The target was a VOC domain-containing protein from Bacillus.

Target sequence: MNTLRAGIHHIEFWVANLEESISFYNKLFSIIGWRKLNEIAYSTGESEIYFKEVDEEIVRTLGPRHICYQAIHREVVEEVADFLSSTKVKVIRGPIEMNHYSEGYYTIDFYDPNGFIVEVAYTPNAEM

Starting nanobody (VHH), numbered sequentially and not by an antibody scheme: EVQLLESGGGEVQPGGSLRLSCAASGFTVSNALMSWYRQAPGKQREWVSTIFRSGSTDYAESVKGRFTISRDNAKNTLYLQMSSLRAEDTAVYYCAKYNVGSNTPWDGYYSWGQGTLVTVKP

Predicted complex (target, then binder):
């Protein structure tokens, strides 16, 4: 029996090219420990991410500037960096230590295939 | 109007093989992401396999190496070749067309066929 907790239940990303996004995120999410639920969806057991291909002009609103996924070990950040080097996406910064955020904060930021900014960070001493 | 009609289900012994077909109309299968799903009695519908427009394929871990998704563009038909069948593969199998959607949440992700029953004897 699971107890419900406050949190983000799921996010649906709209993308222009589903196959390209799934090819990228199959690898990224495997590295950072998300389980694949089906061809368009992934989960940690607490949150889910879905991808929906859209082919229409969308009325824009301001949205999140980026999303940071938790790396549970420092080595996960290195593995993401190695993966990204085999792709066409652009790394914004890292891997790099950002000790002024919190001691041992280790991170990489990049554009995904859709141009959305993604961060993967190991944060051993971040205070909640 | 999109229509999907599955066929080829039946009874089979463990270790056996079946090929499921899904005849499509109202669209061209090679222009769509096509999937197979299945639903065992009392269970949620679960993803089995997908073929992308490019012809690239993907599979649920439970069926990798045993099932093969394919399509025949001339017949506008999707296939699922199932081999090494097990009792846990018993389910109604559904053909699904992925909907490239509007920006509305209620559009859903797939258009569905009626399903075809596969029974793997104990």
């Amino acid at each position: 029996m699971n107890t419900l907790r406050a949190g983000i239940h799921h996010i649906e990303f709209w993308v222009a090219n589903l196959e390209e996004s799934i090819s990228f995120y199959n690898k990224l999410f495997s590295i950072i420990g998300w389980r694949k639920l089906n061809e368009i969806a992934y989960s940690t057991g607490e949150s889910e991410i879905y991808f929906k291909e859209v082919d229409e002009e969308i009325v824009r609103t301001l949205g999140p500037r980026h999303i940071c996924y938790q790396a549970i070990h420092r080595e996960v950040v290195e593995e993401v960096a190695d993966f990204l080097s085999s792709t066409k996406v652009k790394v914004i910064r890292g891997p790099i230590e950002m000790n002024h955020y919190s001691e041992g904060y280790y991170t990489i930021d990049f554009y995904d295939p859709n141009g959305f900014i993604v961060e993967v960070a190991y944060t051993p001493n971040a205070e909640m | 109007e999109v229509q999907l009609l599955e066929s080829g289900g039946g009874e089979v012994q463990p270790g056996g093989s079946l090929r499921l077909s899904c005849a499509a109309s109202g669209f061209t299968v090679s222009n769509a992401l096509m999937s197979w799903y299945r639903q065992a009695p009392g269970k949620q519908r679960e993803w089995v396999s997908t073929i992308f427009r490019s012809g690239s394929t993907d599979y649920a871990e439970s069926v990798k190496g045993r099932f093969t998704i394919s399509r025949d563009n001339a017949k506008n038909t999707l296939y699922l070749q199932m081999s090494s069948l097990r009792a846990e593969d018993t389910a109604v199998y559904y053909c699904a067309k992925y909907n490239v959607g509007s920006n509305t949440p209620w559009d859903g992700y797939y258009s569905w066929g009626q399903g075809t029953l596969v029974t793997v004897k104990p």

All structures were predictions, and effects on binding were estimated by scoring the modelled interfaces, not measured.

The first variant carried F52L in CDR2 and scored about level with the starting design, which remained the reference. The phenylalanine had rested against target E19, whereas the leucine reached both E19 and I22. Binder R53 gained a salt bridge and a backbone hydrogen bond to target E19, and binder Y98 met target K52, but binder S56 lost its hydrogen bond to E19. These gains and losses may have offset one another.

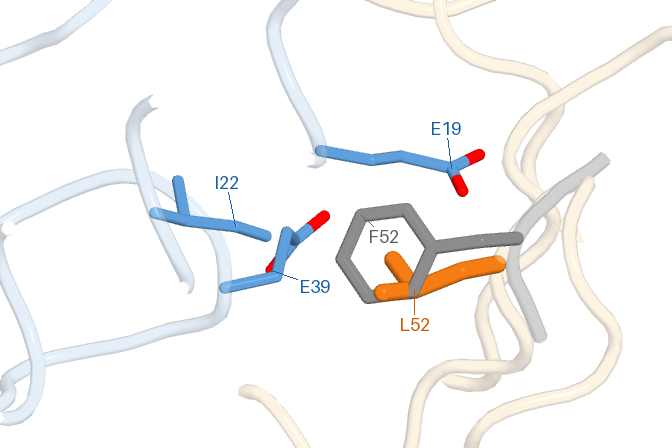
F52L is shown with target E19, I22 and E39, with the old side chain gray, the new one orange and target residues blue, as in all close-ups. Each close-up shows one of several predicted models, with close polar atoms joined by dashes; a bond that most other predictions lack is treated as absent in the text.

The CDR3 mutation V100K was superior by the score and was carried forward in a new reference. The valine had lain against target E53, V54 and D55. The lysine gave up V54 but stayed against E53 and D55 and formed a salt bridge with the latter, while binder S102 gained a contact with target W14. A long, positively charged side chain probably suited this acidic stretch because it could pair with a carboxylate while still packing through its aliphatic stem.

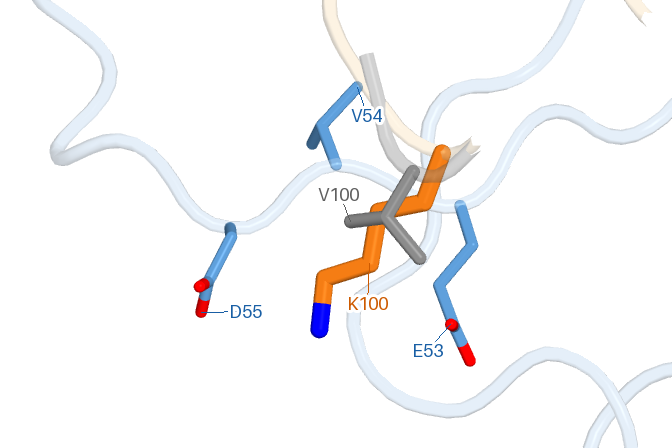
V100K is shown beside target E53, V54 and D55.

L33I, in CDR1, also proved superior and was retained. The leucine had contacted target L18 and E39, and the isoleucine contacted only L18. Moving the branch closer to the backbone may have preserved the hydrophobic pairing while drawing nonpolar atoms away from the glutamate, although no new contact accounted for the gain.

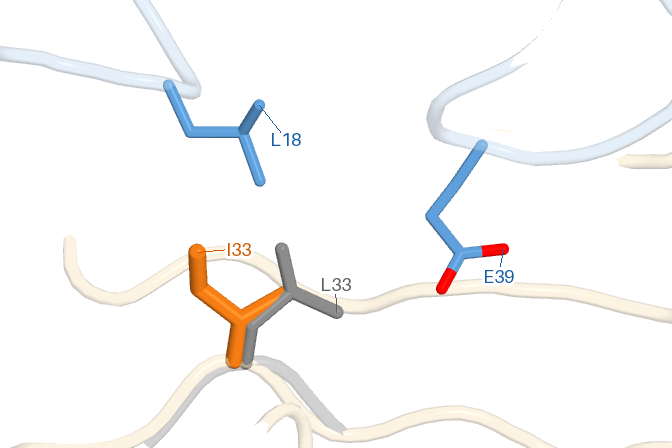
L33I is shown with target L18 and E39.

With S56T in CDR2, the score was essentially unchanged, and the reference remained L33I+V100K. Threonine made the same hydrogen bond to target E19 as serine, as their shared hydroxyl group would suggest. Elsewhere, binder S102 lost contact with target V54 at no evident cost.

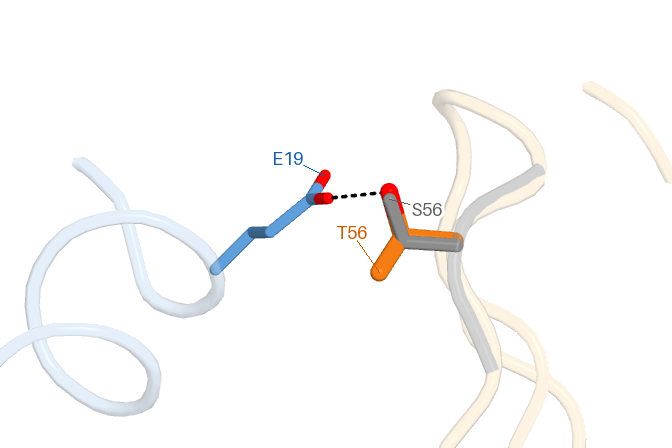
S56T is shown next to target E19.

The S102V variant, altered in CDR3, was inferior by the score and was set aside. The serine had sat against target W14, V54 and E56 and hydrogen-bonded to E56, whereas the valine kept only W14 and V54. The binder's framework residues Y37 and W47 also lost hydrogen bonds to target E39, and binder F52 parted from target I22. Removing the hydroxyl beside an acidic loop was a plausible cause, though the more distant losses may have contributed.

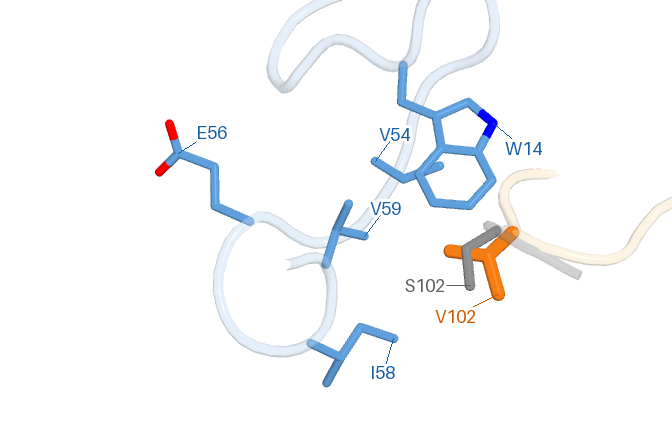
S102V is shown among target W14, V54, E56, I58 and V59.

S56G made no appreciable difference to the score and was not kept. Without a side chain, the position lost its hydrogen bond to target E19 and only grazed that residue, which suggested that the bond contributed little.

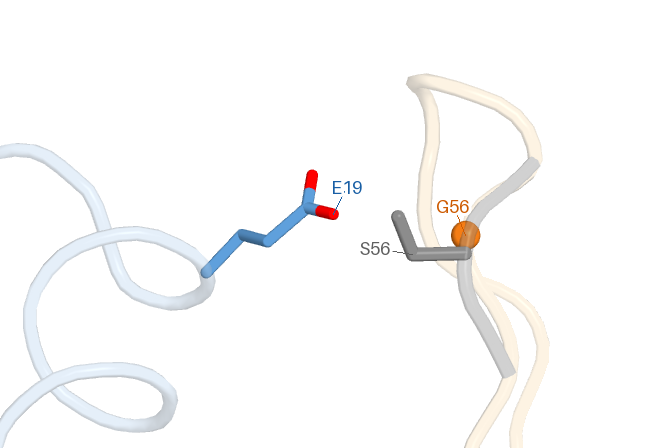
S56G is shown with target E19.

At the same position, S56Q was likewise on a par with the reference, which stood. The longer glutamine made only marginal contact with target E19 in place of the serine's hydrogen bond, and a backbone hydrogen bond between binder N99 and target K52 disappeared. Position 56 thus appeared tolerant of both side-chain length and the loss of its hydroxyl.

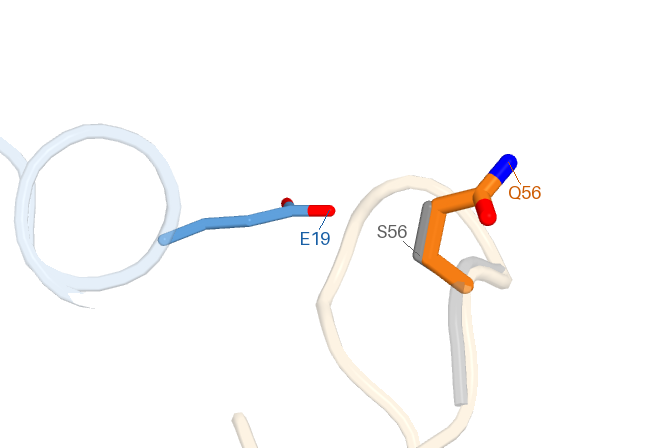
S56Q is shown beside target E19.

F52L was then made in the L33I+V100K background, where it was inferior by the score and was dropped. Both side chains contacted target E19 and I22. Binder R53 again engaged target E19, with a salt bridge, a backbone hydrogen bond and packing, but hydrogen bonds were lost from binder S56 to target E19, from binder D58 to target N26 and, through the backbone, between binder N99 and target K52. Unlike in the starting design, the phenylalanine here already reached I22, so leucine added no partner of its own and came with wider losses. This may explain why the same mutation fared differently in the two backgrounds.

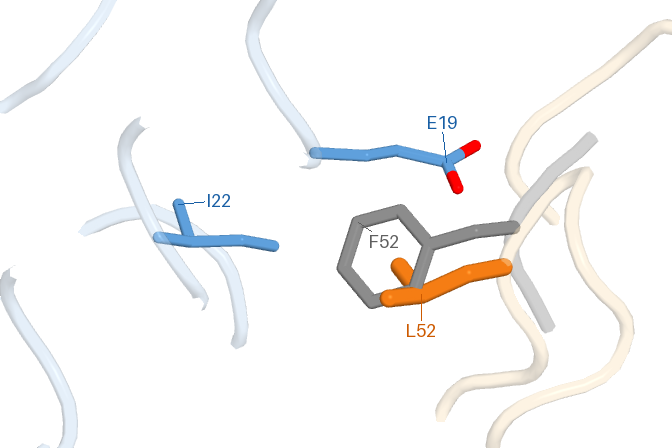
F52L is shown with target E19 and I22.

Y110R, in CDR3, gave a variant superior by the score, and the reference became L33I+V100K+Y110R. The tyrosine had leaned on target E39 and hydrogen-bonded to it, and the arginine formed a salt bridge there instead. Binder S35 and W47 lost their hydrogen bonds to E39, and the backbone hydrogen bond with target K52 passed from binder N99 to T104. A charged partner at this position seemed to serve the glutamate better than the neutral donors had.

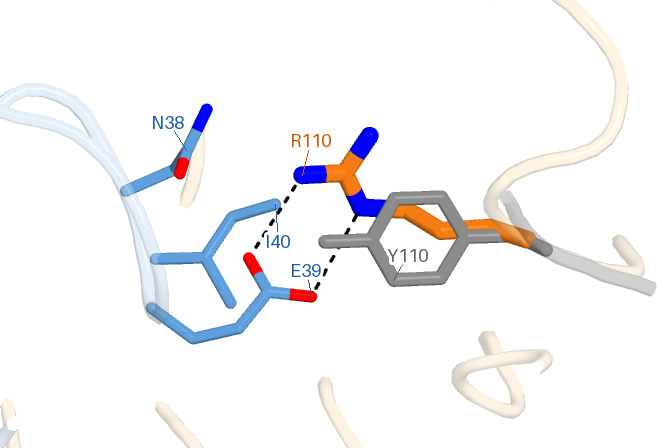
Y110R is shown alongside target N38, E39 and I40.

The neighbouring mutation Y109W was neither superior nor inferior, so tyrosine stayed. It had hydrogen-bonded to target E12 and lain against I40, Y50 and K52. The tryptophan packed against all of these but lacked the hydrogen bond, for which its larger ring may have compensated.

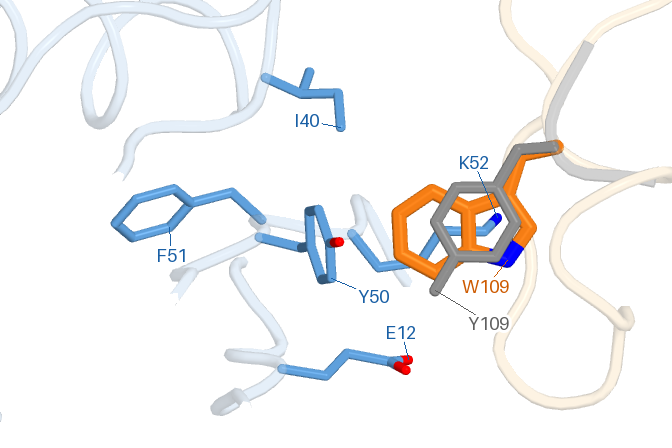
Y109W is shown with target E12, I40, Y50, F51 and K52.

D58M, in CDR2, left the score much as it was and was not adopted. The aspartate's hydrogen bond to target N26 and salt bridge with target K36 gave way to methionine packing against target I22, K36 and E39. Binder T104 also lost its backbone hydrogen bond with target K52. Polar pairing and nonpolar packing were apparently of similar value here.

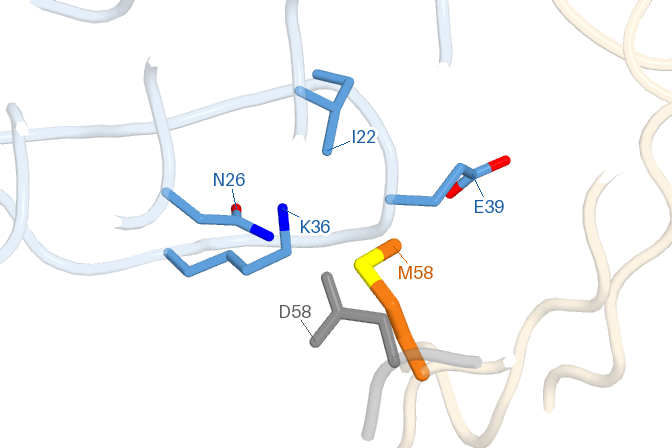
D58M is shown among target I22, N26, K36 and E39.

The CDR3 variant T104W was comparable to the reference by the score and did not replace it. The threonine had shared a backbone hydrogen bond with target K52, whereas the tryptophan found no consistent partner on the target. That bond therefore seemed dispensable, and the added bulk went unused.

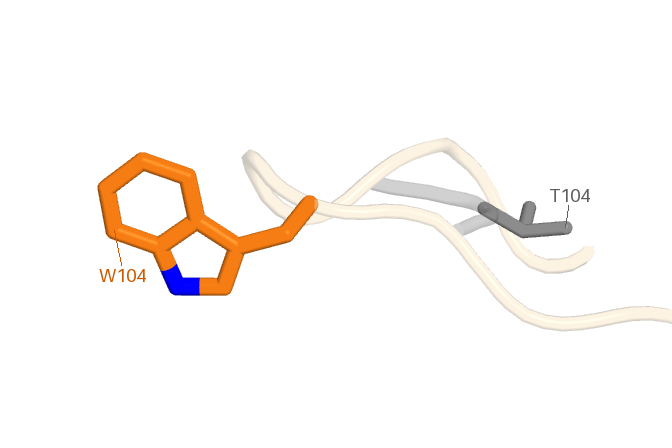
T104W is shown with the old binder laid onto the new pose and no target residue close enough to be drawn.

I33R, in CDR1, was markedly inferior by the score, and isoleucine was kept. The arginine maintained the contact with target L18 and added a salt bridge with target E39. However, binder Y98 lost its packing against target L18 and I40, and binder Y37 no longer packed against E39. A long, charged side chain probably disturbed this hydrophobic cluster at a cost the salt bridge could not repay. Of the residues tried at position 33, the predictions preferred the one that contacted L18 alone.

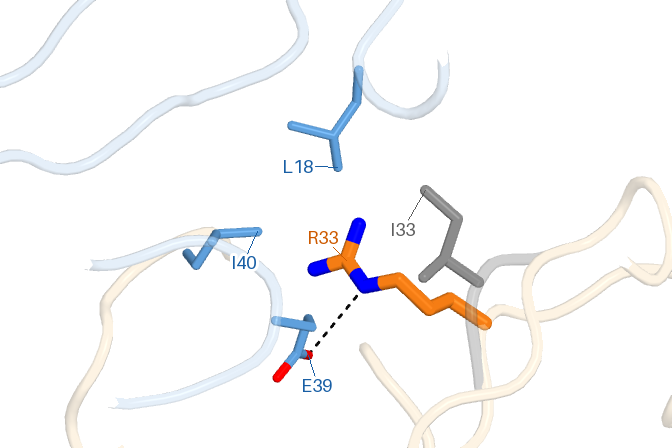
I33R is shown with target L18, E39 and I40.

Also in CDR1, S35N scored about the same as the reference and was not carried forward. The serine had only brushed target E39, while the asparagine rested against it and formed a hydrogen bond. The extra bond may have added little because the glutamate was already paired with binder R110.

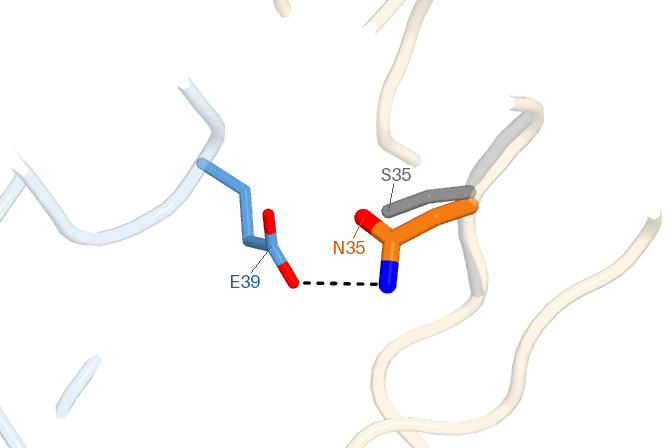
S35N is shown next to target E39.

The score did not clearly separate F52W from the reference, so phenylalanine remained. The tryptophan kept the contacts with target E19 and I22 and extended to L18 and E39, but binder D58 lost its salt bridge with target K36. Broader coverage by the ring thus brought no net predicted benefit.

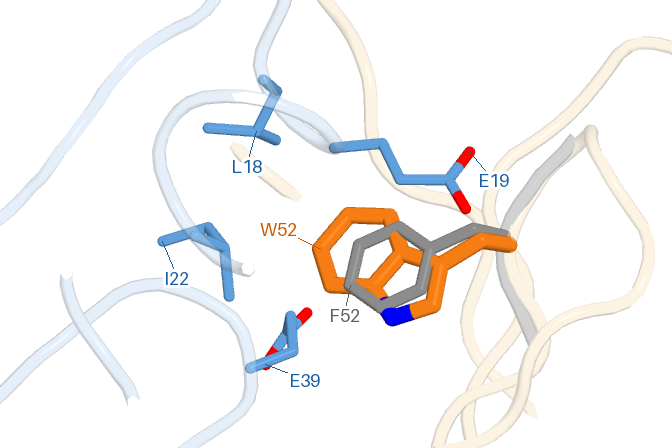
F52W is shown among target L18, E19, I22 and E39.

Y109V was roughly equivalent by the score and left the reference unchanged. The valine made only slight contact with target I40, giving up the tyrosine's hydrogen bond to target E12 and its packing against I40, Y50 and K52. The contacts did not explain why this cost so little. Taken with Y109W, the result suggested that the position mattered less than its many neighbours implied.

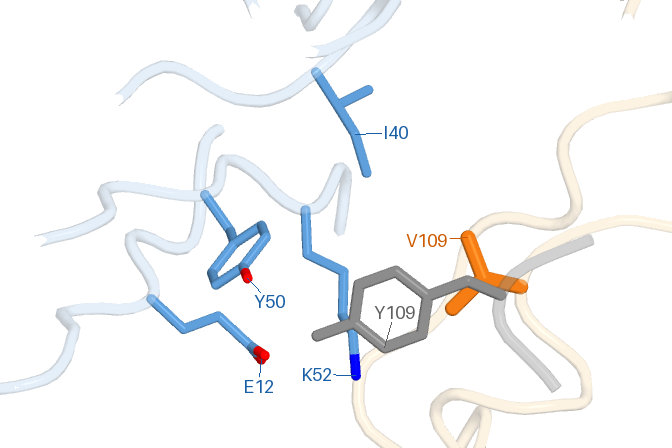
Y109V is shown with target E12, I40, Y50 and K52.

The CDR1 mutation S35K was far inferior by the score and was discarded. The serine had been at the edge of contact with target E39, but the lysine variant could not be placed reliably on the target, so its contacts offered no explanation. Since asparagine had been tolerated, one possibility was that the site had no room for a longer, charged side chain.

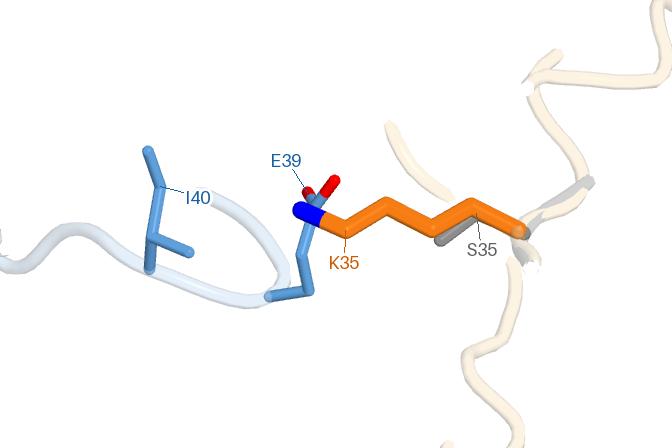
S35K is shown near target E39 and I40, with the variant laid onto the earlier design's pose.

The best design of the series was L33I+V100K+Y110R. It was far superior to the starting design by the score, and its interface was predicted with moderate confidence.

Its sequence was: EVQLLESGGGEVQPGGSLRLSCAASGFTVSNAIMSWYRQAPGKQREWVSTIFRSGSTDYAESVKGRFTISRDNAKNTLYLQMSSLRAEDTAVYYCAKYNKGSNTPWDGYRSWGQGTLVTVKP

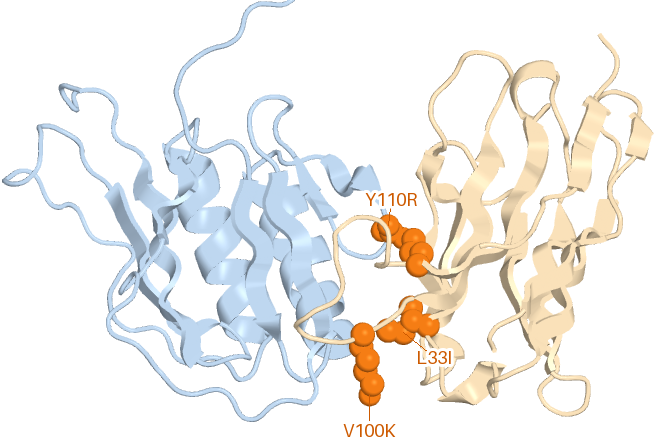
The whole final complex is shown with the target pale blue, the binder pale orange and the side chains that differ from the start as orange spheres.

Overall, the predictions favored a binder that met this target's acidic loops with well-placed CDR3 side chains: lysine at 100 for target D55, arginine at 110 for target E39 and a small hydrogen-bonding serine at 102 for target E56. They also favored nonpolar packing along the target's helix, with isoleucine at binder position 33 against L18 and an aromatic ring at 52 against E19 and I22. Binder Y98 spanned target L18 and I40 and hydrogen-bonded to the backbone of F51 and E53. Binder Y37, W47 and T50 surrounded target E39, binder R53 and G101 engaged target E53, and binder S54 bonded to target E19. These residues, Y98 included, were never mutated, so their importance was inferred from the models alone.

Binder positions 56, 58, 104 and 109 accepted every substitution tried without a clear change in predicted binding. The predictions disfavored valine at 102, leucine at 52 once phenylalanine already reached target I22, and above all a long, positively charged side chain at 33 or 35. Nearness to target E39 was therefore not enough to justify a positive charge, which was favored at 110 but not at these CDR1 positions, where compact, uncharged residues were preferred.